Engineer: The target is 3-oxoacyl-[acyl-carrier-protein] reductase, possibly just one domain of it, with this sequence: MVRRVQEEHGKLDILVNNAGIQYVAPVHEFPEDKWNQIIEVILNAPFHATKAALPAMIDAGWGRVVNTGSMHALVASPFKSAYNAAKHGIAGFTKTAALEVATTGVTVNAVCPGYVMTELIERQLENQAKTRGIPKEKVIKDVLLVDQPIKRFVKPEEVGALVRHLCTDDAAAITGACLSIDGGWTAR

The starting design is a 65-residue minibinder: MYYLKYIDSKGEKQKVAGKTLLEIYEKLFEIIKEDPNLNPLSIAIEDEDGDVVADPGFLSKDFKF

This is the structural model for those sequences.
Amino acid sequence: MVRRVQEEHGKLDILVNNAGIQYVAPVHEFPEDKWNQIIEVILNAPFHATKAALPAMIDAGWGRVVNTGSMHALVASPFKSAYNAAKHGIAGFTKTAALEVATTGVTVNAVCPGYVMTELIERQLENQAKTRGIPKEKVIKDVLLVDQPIKRFVKPEEVGALVRHLCTDDAAAITGACLSIDGGWTAR
Amino acid sequence: MYYLKYIDSKGEKQKVAGKTLLEIYEKLFEIIKEDPNLNPLSIAIEDEDGDVVADPGFLSKDFKF
Repeated sequence: MVRRVQEEHGKLDILVNNAGIQYVAPVHEFPEDKWNQIIEVILNAPFHATKAALPAMIDAGWGRVVNTGSMHALVASPFKSAYNAAKHGIAGFTKTAALEVATTGVTVNAVCPGYVMTELIERQLENQAKTRGIPKEKVIKDVLLVDQPIKRFVKPEEVGALVRHLCTDDAAAITGACLSIDGGWTAR
Repeated sequence: MYYLKYIDSKGEKQKVAGKTLLEIYEKLFEIIKEDPNLNPLSIAIEDEDGDVVADPGFLSKDFKF
């Protein structure tokens, strides 16, 4: 019975596209290979996964696609050109995919966190300290959290709770959304 | 070059190479079809340097986060 239910609904009921890499440099010094890699990982991979997952979701009449956006899907920061382009691209992709499947019982959304303490942030701190010529502690105080009004990192479990909600039946009317969970970053 | 890592339904670590992310995702979908009881939270995609660049989740409706 459990196997039959799984076969009828499939393991492709929920797709969470979580991908992120960063490279910090001025636009005119941005390495081509880093640009291409960031676009491939952040923008193209969620497209590949969504393209493969949607037919089963549509046939089942139920599905949830949740893309990892960023406040950088909505606003920008200097020196993060490929990341901003790719995250803005995910916002556009989320909207158009949601519209195509709106009548099918499938929803497509992006969660857009602010700064979350992750390995990506740790590498970013090192690169930004080097690029800006200042200690990591000043990068945290004067760069990362200056524009995040709650003045703390967003917790991974806070993002996870939003993702869980989007995957419930109660979230059926939330689709095509780019939902900020950024401590107020994008409110101004 | 990318590497797809996961824990299969037998609890064994698996690693599959691919030249592009498209190739990796095509292989992932075939793997999920053939081994539907693999650990869905174990999926990670690494670049040549061993850094995780993506960790997609492919879950059932009944999955408990």

How does it sit on the target?

Analyst: The poses and binding effects I describe are presumably sensible estimates, but they come from structure prediction and not from measurement. The binder's first helix lays L21, L22, Y25 and F29 along a target helix running from E40 to A53, with F29 also reaching target L12. Binder V53, D55, G57 and L59 make backbone hydrogen bonds along the target stretch from K11 to G20, partly as one strand paired with another. Further along the binder, K61 forms a salt bridge with target D169, and F65 rests on target R164 and C167.

Engineer: What does the replacement I32F do in the binder's first helix?

Analyst: It comes out ahead in the prediction. Isoleucine only grazes target K11, whereas phenylalanine packs against both K11 and L12, although binder P36 loses its packing on K11. The ring probably reaches nonpolar surface that the shorter side chain misses, including the carbon stem of the lysine. This design becomes the parent sequence.

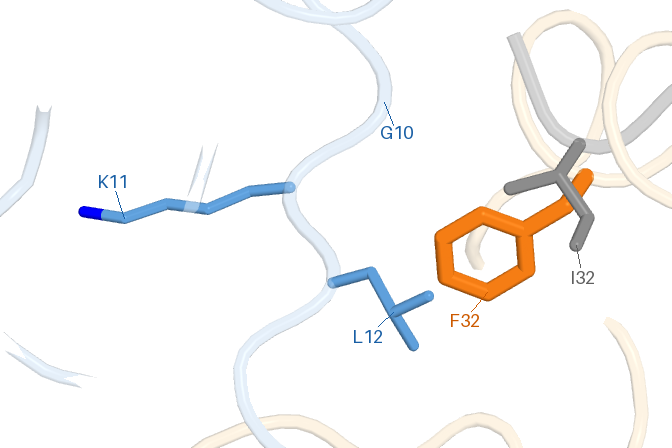
I32F beside target G10, K11 and L12, with the old side chain in gray, the new one in orange and target residues in blue. The close-ups each come from a single predicted structure, whose polar contacts are dashed; the text counts only contacts that most of the models share.

Engineer: And S60R, in the loop after the binder's fourth strand?

Analyst: That is predicted to be advantageous. Serine brushes target D13 and I14, and arginine adds only a similarly faint touch on K11. A long, positive side chain may suit the neighborhood of the acidic D13, but no salt bridge appears, so the contacts leave the gain largely unexplained. R60 joins F32 in the parent sequence.

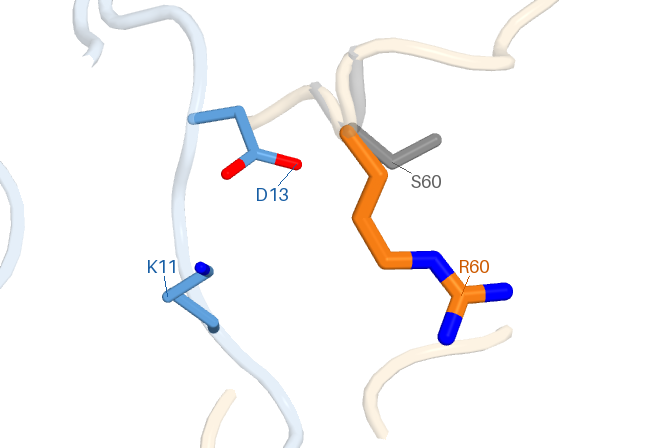
S60R near target K11 and D13.

Engineer: How does Y25L fare, back in the first helix?

Analyst: It comes out far behind the parent sequence in the prediction. Tyrosine covers target A45 and A49, while leucine keeps only A45. Alanines leave room on a helix face for a partner's side chain, so uncovering one might contribute, though that alone is thin evidence for so large a drop. Y25 stays.

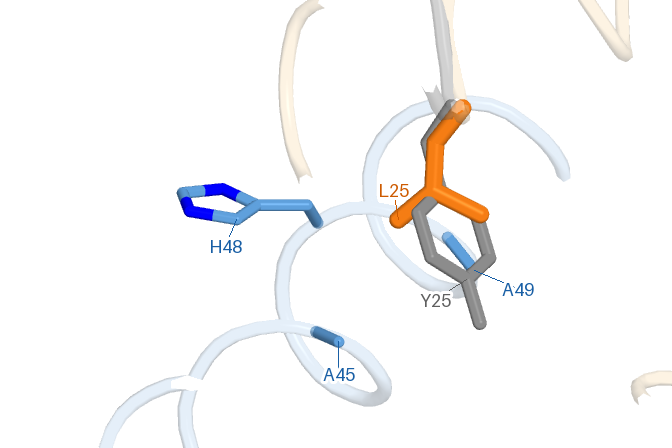
Y25L with target A45, H48 and A49.

Engineer: What about P36K, in the loop following that helix?

Analyst: The prediction puts it behind. In the parent sequence, proline packs against target G10, but lysine finds no lasting contact. Proline restricts the backbone and offers a compact nonpolar ring, and a flexible, charged side chain plausibly gives up both benefits. The parent sequence keeps P36.

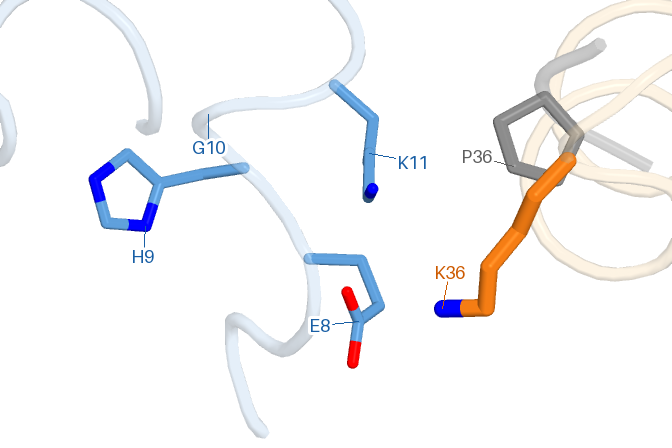
P36K beside target E8, H9, G10 and K11.

Engineer: Suppose the binder's loop residue K61 becomes histidine, K61H?

Analyst: That is predicted to be very damaging. Histidine preserves the backbone hydrogen bond to target D13 and the packing on D13 and W62, but the salt bridge to D169 disappears. It is shorter than lysine and mostly uncharged at neutral pH, so the missing charge pair is the likely cause. Lysine is retained.

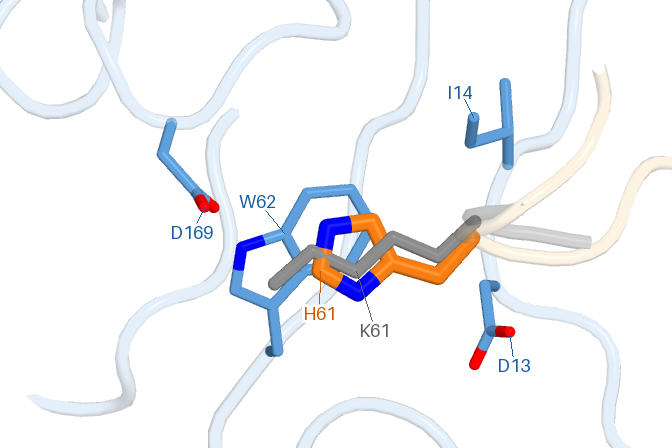
K61H among target D13, I14, W62 and D169.

Engineer: What happens with D55V, in the loop leading into the fourth strand?

Analyst: It is predicted to be tolerated, about level with the parent sequence. Valine keeps the backbone hydrogen bond and the packing with target N18, while losing aspartate's additional hydrogen bond to that residue. Elsewhere, binder L21 picks up target A45. Either the lost bond matters little or the new packing offsets it. With no clear gain, D55 stays.

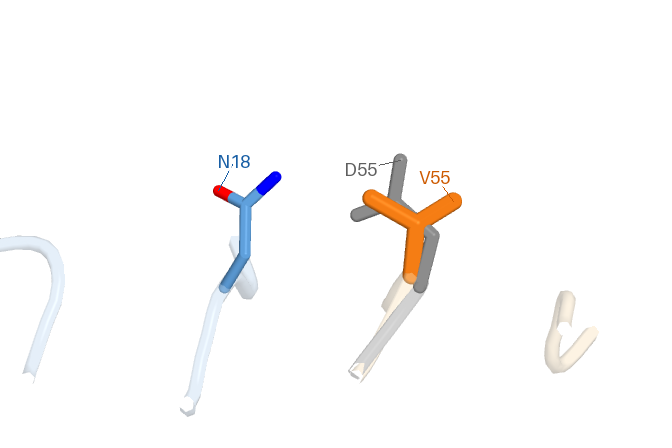
D55V next to target N18.

Engineer: Returning to binder position 60, what does R60V give?

Analyst: A design that comes out far behind in the prediction. Both side chains make only glancing contact with target K11, D13 and I14, so the contacts do not account for it. Valine removes a positive charge and branches close to the backbone, which might sit poorly in this loop. Arginine remains in the parent sequence.

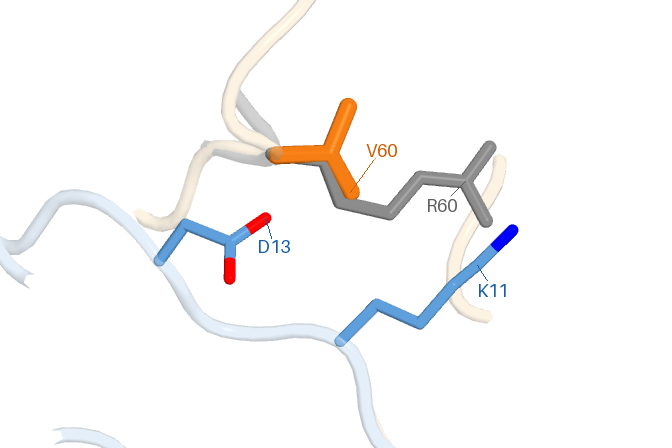
R60V near target K11 and D13.

Engineer: How about Y25F on the binder's helix?

Analyst: This replacement is predicted to be strongly damaging. Phenylalanine packs on target A45 and A49 just as tyrosine does, and chemically it lacks only the hydroxyl. No hydrogen bond from that hydroxyl to the target is evident, so the cause is unclear. Covering both alanines is apparently not enough, and Y25 is kept.

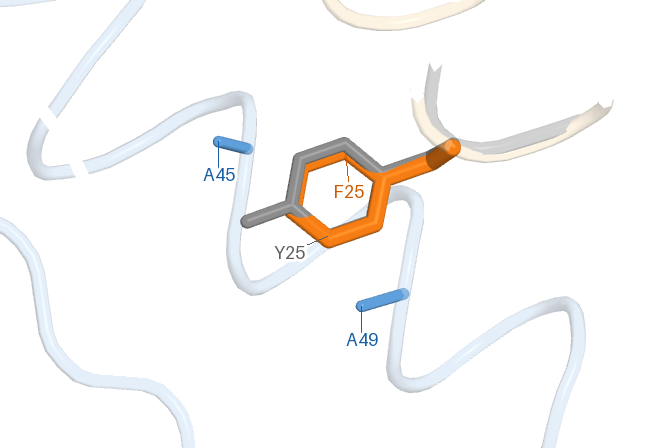
Y25F against target A45 and A49.

Engineer: What does the binder's K61L do?

Analyst: In the prediction it falls far behind the parent sequence. Lysine engages target D13, W62 and D169, but with leucine the binder has no reliably predicted placement, so I cannot describe new contacts. Leucine has no charge to offer D169, which fits the histidine result. The replacement is dropped.

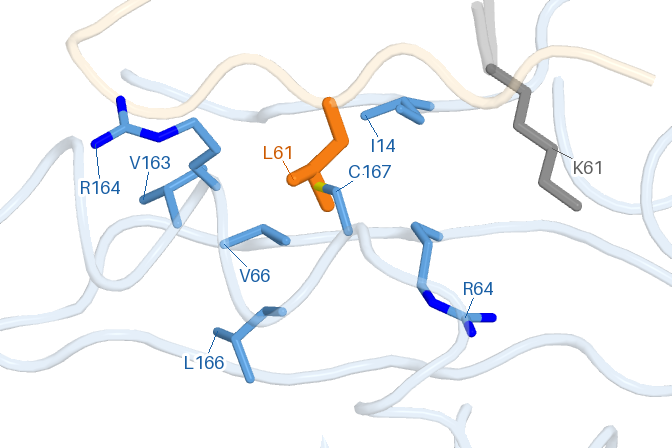
K61L laid onto the earlier design's pose, with target I14, R64, V66, V163, R164, L166 and C167.

Engineer: And F58Y, within the binder's fourth strand?

Analyst: Heavily damaging, according to the prediction. In the parent sequence phenylalanine packs on target L12 and L15, and tyrosine touches the same pair. The contacts show no loss, but placing a hydroxyl among leucines could cost it its water without supplying a hydrogen-bond partner. F58 stays.

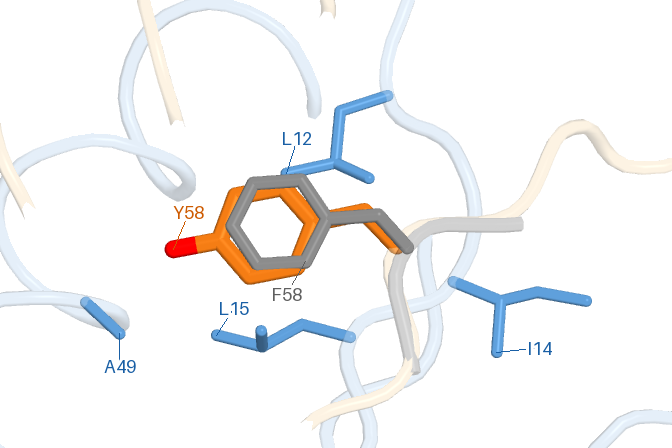
F58Y with target L12, I14, L15 and A49.

Engineer: Where does L21F land, near the start of the first helix?

Analyst: It comes out behind in the prediction. Leucine packs against target E40 and V41, and phenylalanine keeps both while adding A45. The larger, stiffer ring may fit less comfortably even though it touches more, so an extra contact need not mean an improvement. The parent sequence retains L21.

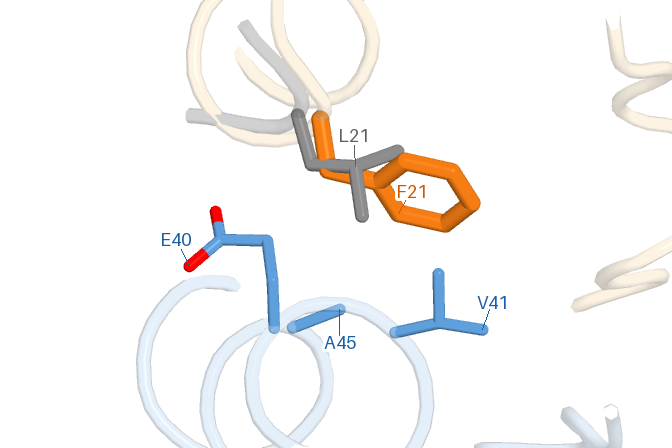
L21F beside target E40, V41 and A45.

Engineer: What is the result of K61E in the binder?

Analyst: The predicted damage is large. Like histidine, glutamate holds on to the backbone hydrogen bond with target D13 and the packing on D13 and W62, yet loses the salt bridge with D169. It also brings a negative charge toward those aspartates, where repulsion is plausible. K61 is kept.

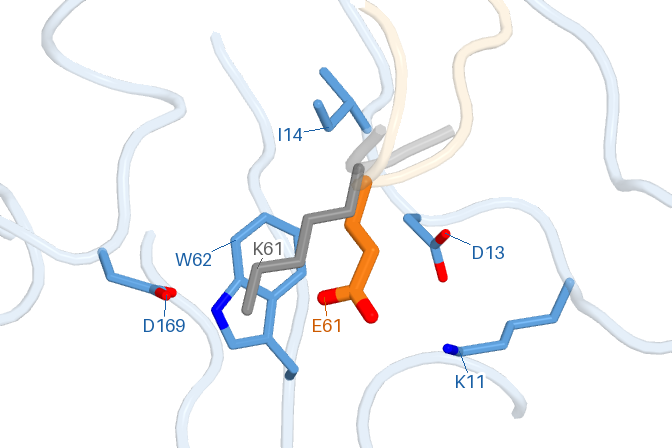
K61E among target K11, D13, I14, W62 and D169.

Engineer: How does G57M do, in the fourth strand?

Analyst: This design comes out ahead in the prediction. Glycine offers only a backbone hydrogen bond to target V16. Methionine preserves that bond and packs its side chain on the same valine. Binder F65 also gains packing on target V163 and a backbone hydrogen bond to R164. Nonpolar cover for V16 probably helps, and replacing flexible glycine may steady the strand. The parent sequence now carries F32, M57 and R60.

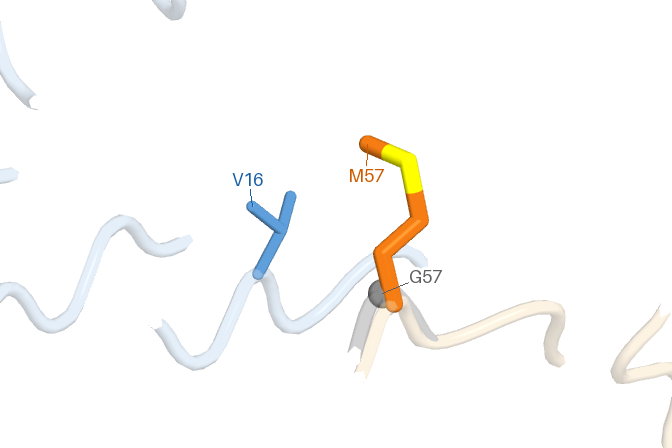
G57M against target V16.

Engineer: On that parent sequence, what does L21H do?

Analyst: It is predicted to be damaging. Histidine leaves leucine's place on target E40 and V41 and packs on H48 instead, and the binder shifts. Binder Y25 trades target A45 for H48 and A52, binder L22 loses H48, and binder F29 loses A49. Taken with the phenylalanine result, this suggests that leucine seats the helix better than a ring does. L21 stays.

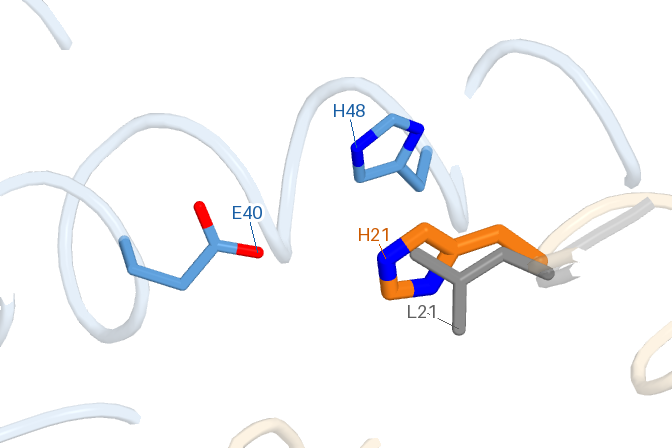
L21H with target E40 and H48, the old binder laid onto the new pose.

Engineer: What about Y25V in the same helix?

Analyst: The prediction finds it tolerated, with essentially no change. Tyrosine lies on target A45 and A49, whereas valine touches H48 and A49, and binder L21 takes up A45. That rearrangement may compensate for the smaller side chain. Since leucine and phenylalanine both fall far behind, albeit on an earlier parent sequence, no simple rule of size or aromaticity fits this position. Tyrosine is retained.

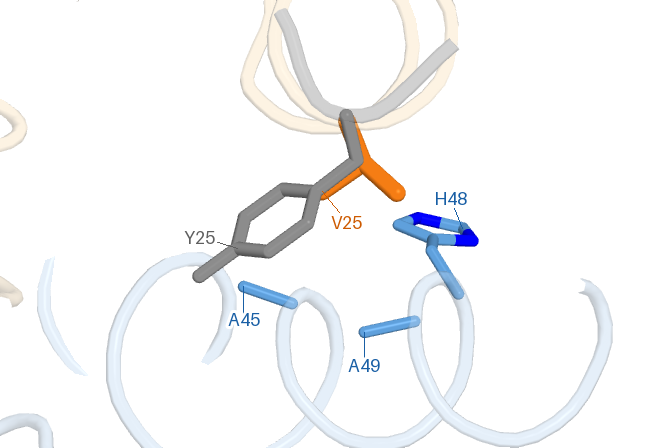
Y25V with target A45, H48 and A49.

Engineer: And R60E in the binder's loop?

Analyst: It comes out behind in the prediction. In the current parent sequence, arginine hydrogen-bonds to target H9. Glutamate gives that up, packing on target K11 and forming a salt bridge with it, while binder P36 moves its contact from target G10 to K11. The new charge pair apparently does not repay what is lost, perhaps because the acidic target D13 is also nearby. R60 stays.

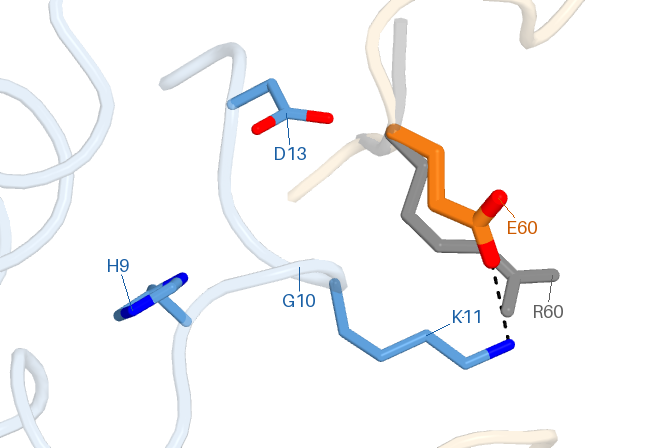
R60E near target H9, G10, K11 and D13.

Engineer: How does K61L fare with M57 present in the binder?

Analyst: Again it is predicted to be severely damaging. Lysine still contacts target D13 and W62 and pairs with D169, while the leucine design has no dependable pose. The added packing from M57 does not seem to make the lysine dispensable, and the parent sequence is unchanged.

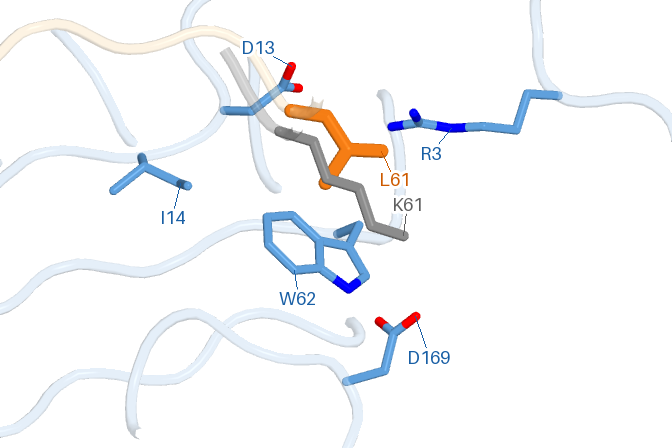
K61L with target R3, D13, I14, W62 and D169.

Engineer: Which design is best overall?

Analyst: The one combining I32F, S60R and G57M. It comes out far ahead of the start in the prediction, with a confidently modelled interface. Its sequence is: MYYLKYIDSKGEKQKVAGKTLLEIYEKLFEIFKEDPNLNPLSIAIEDEDGDVVADPMFLRKDFKF

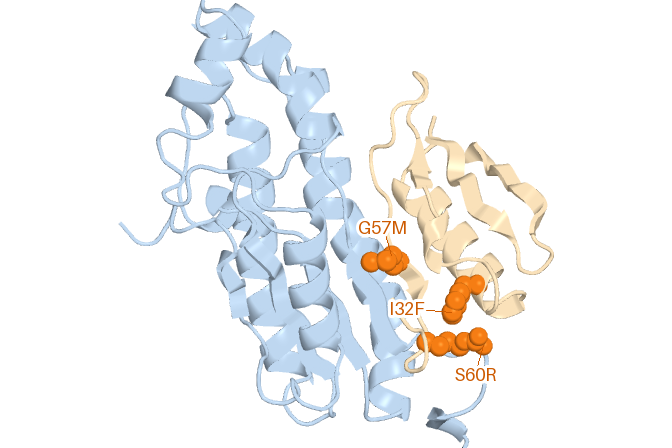
The whole final complex, with the target in pale blue, the binder in pale orange and the side chains that differ from the start as orange spheres.

Engineer: So what does this target want from a binder?

Analyst: The predictions favor backbone pairing along target D13 to G20, supported by nonpolar side chains: binder M57 on target V16, and binder F58 and F32 around target L12. They favor lysine at binder position 61, probably for its charge pair with target D169, along with arginine at 60 and proline at 36. On the binder's helix, leucine is preferred at 21, and tyrosine or valine works at 25. Position 55 accepts aspartate or valine. Binder L22, F29, V53, L59 and F65 also carry contacts, but their alternatives are untested.

The predictions argue most strongly against histidine, leucine or glutamate at binder position 61, valine at 60, tyrosine at 58, and leucine or phenylalanine at 25. They also disfavor phenylalanine or histidine at 21, lysine at 36 and glutamate at 60, even where these bring a new contact.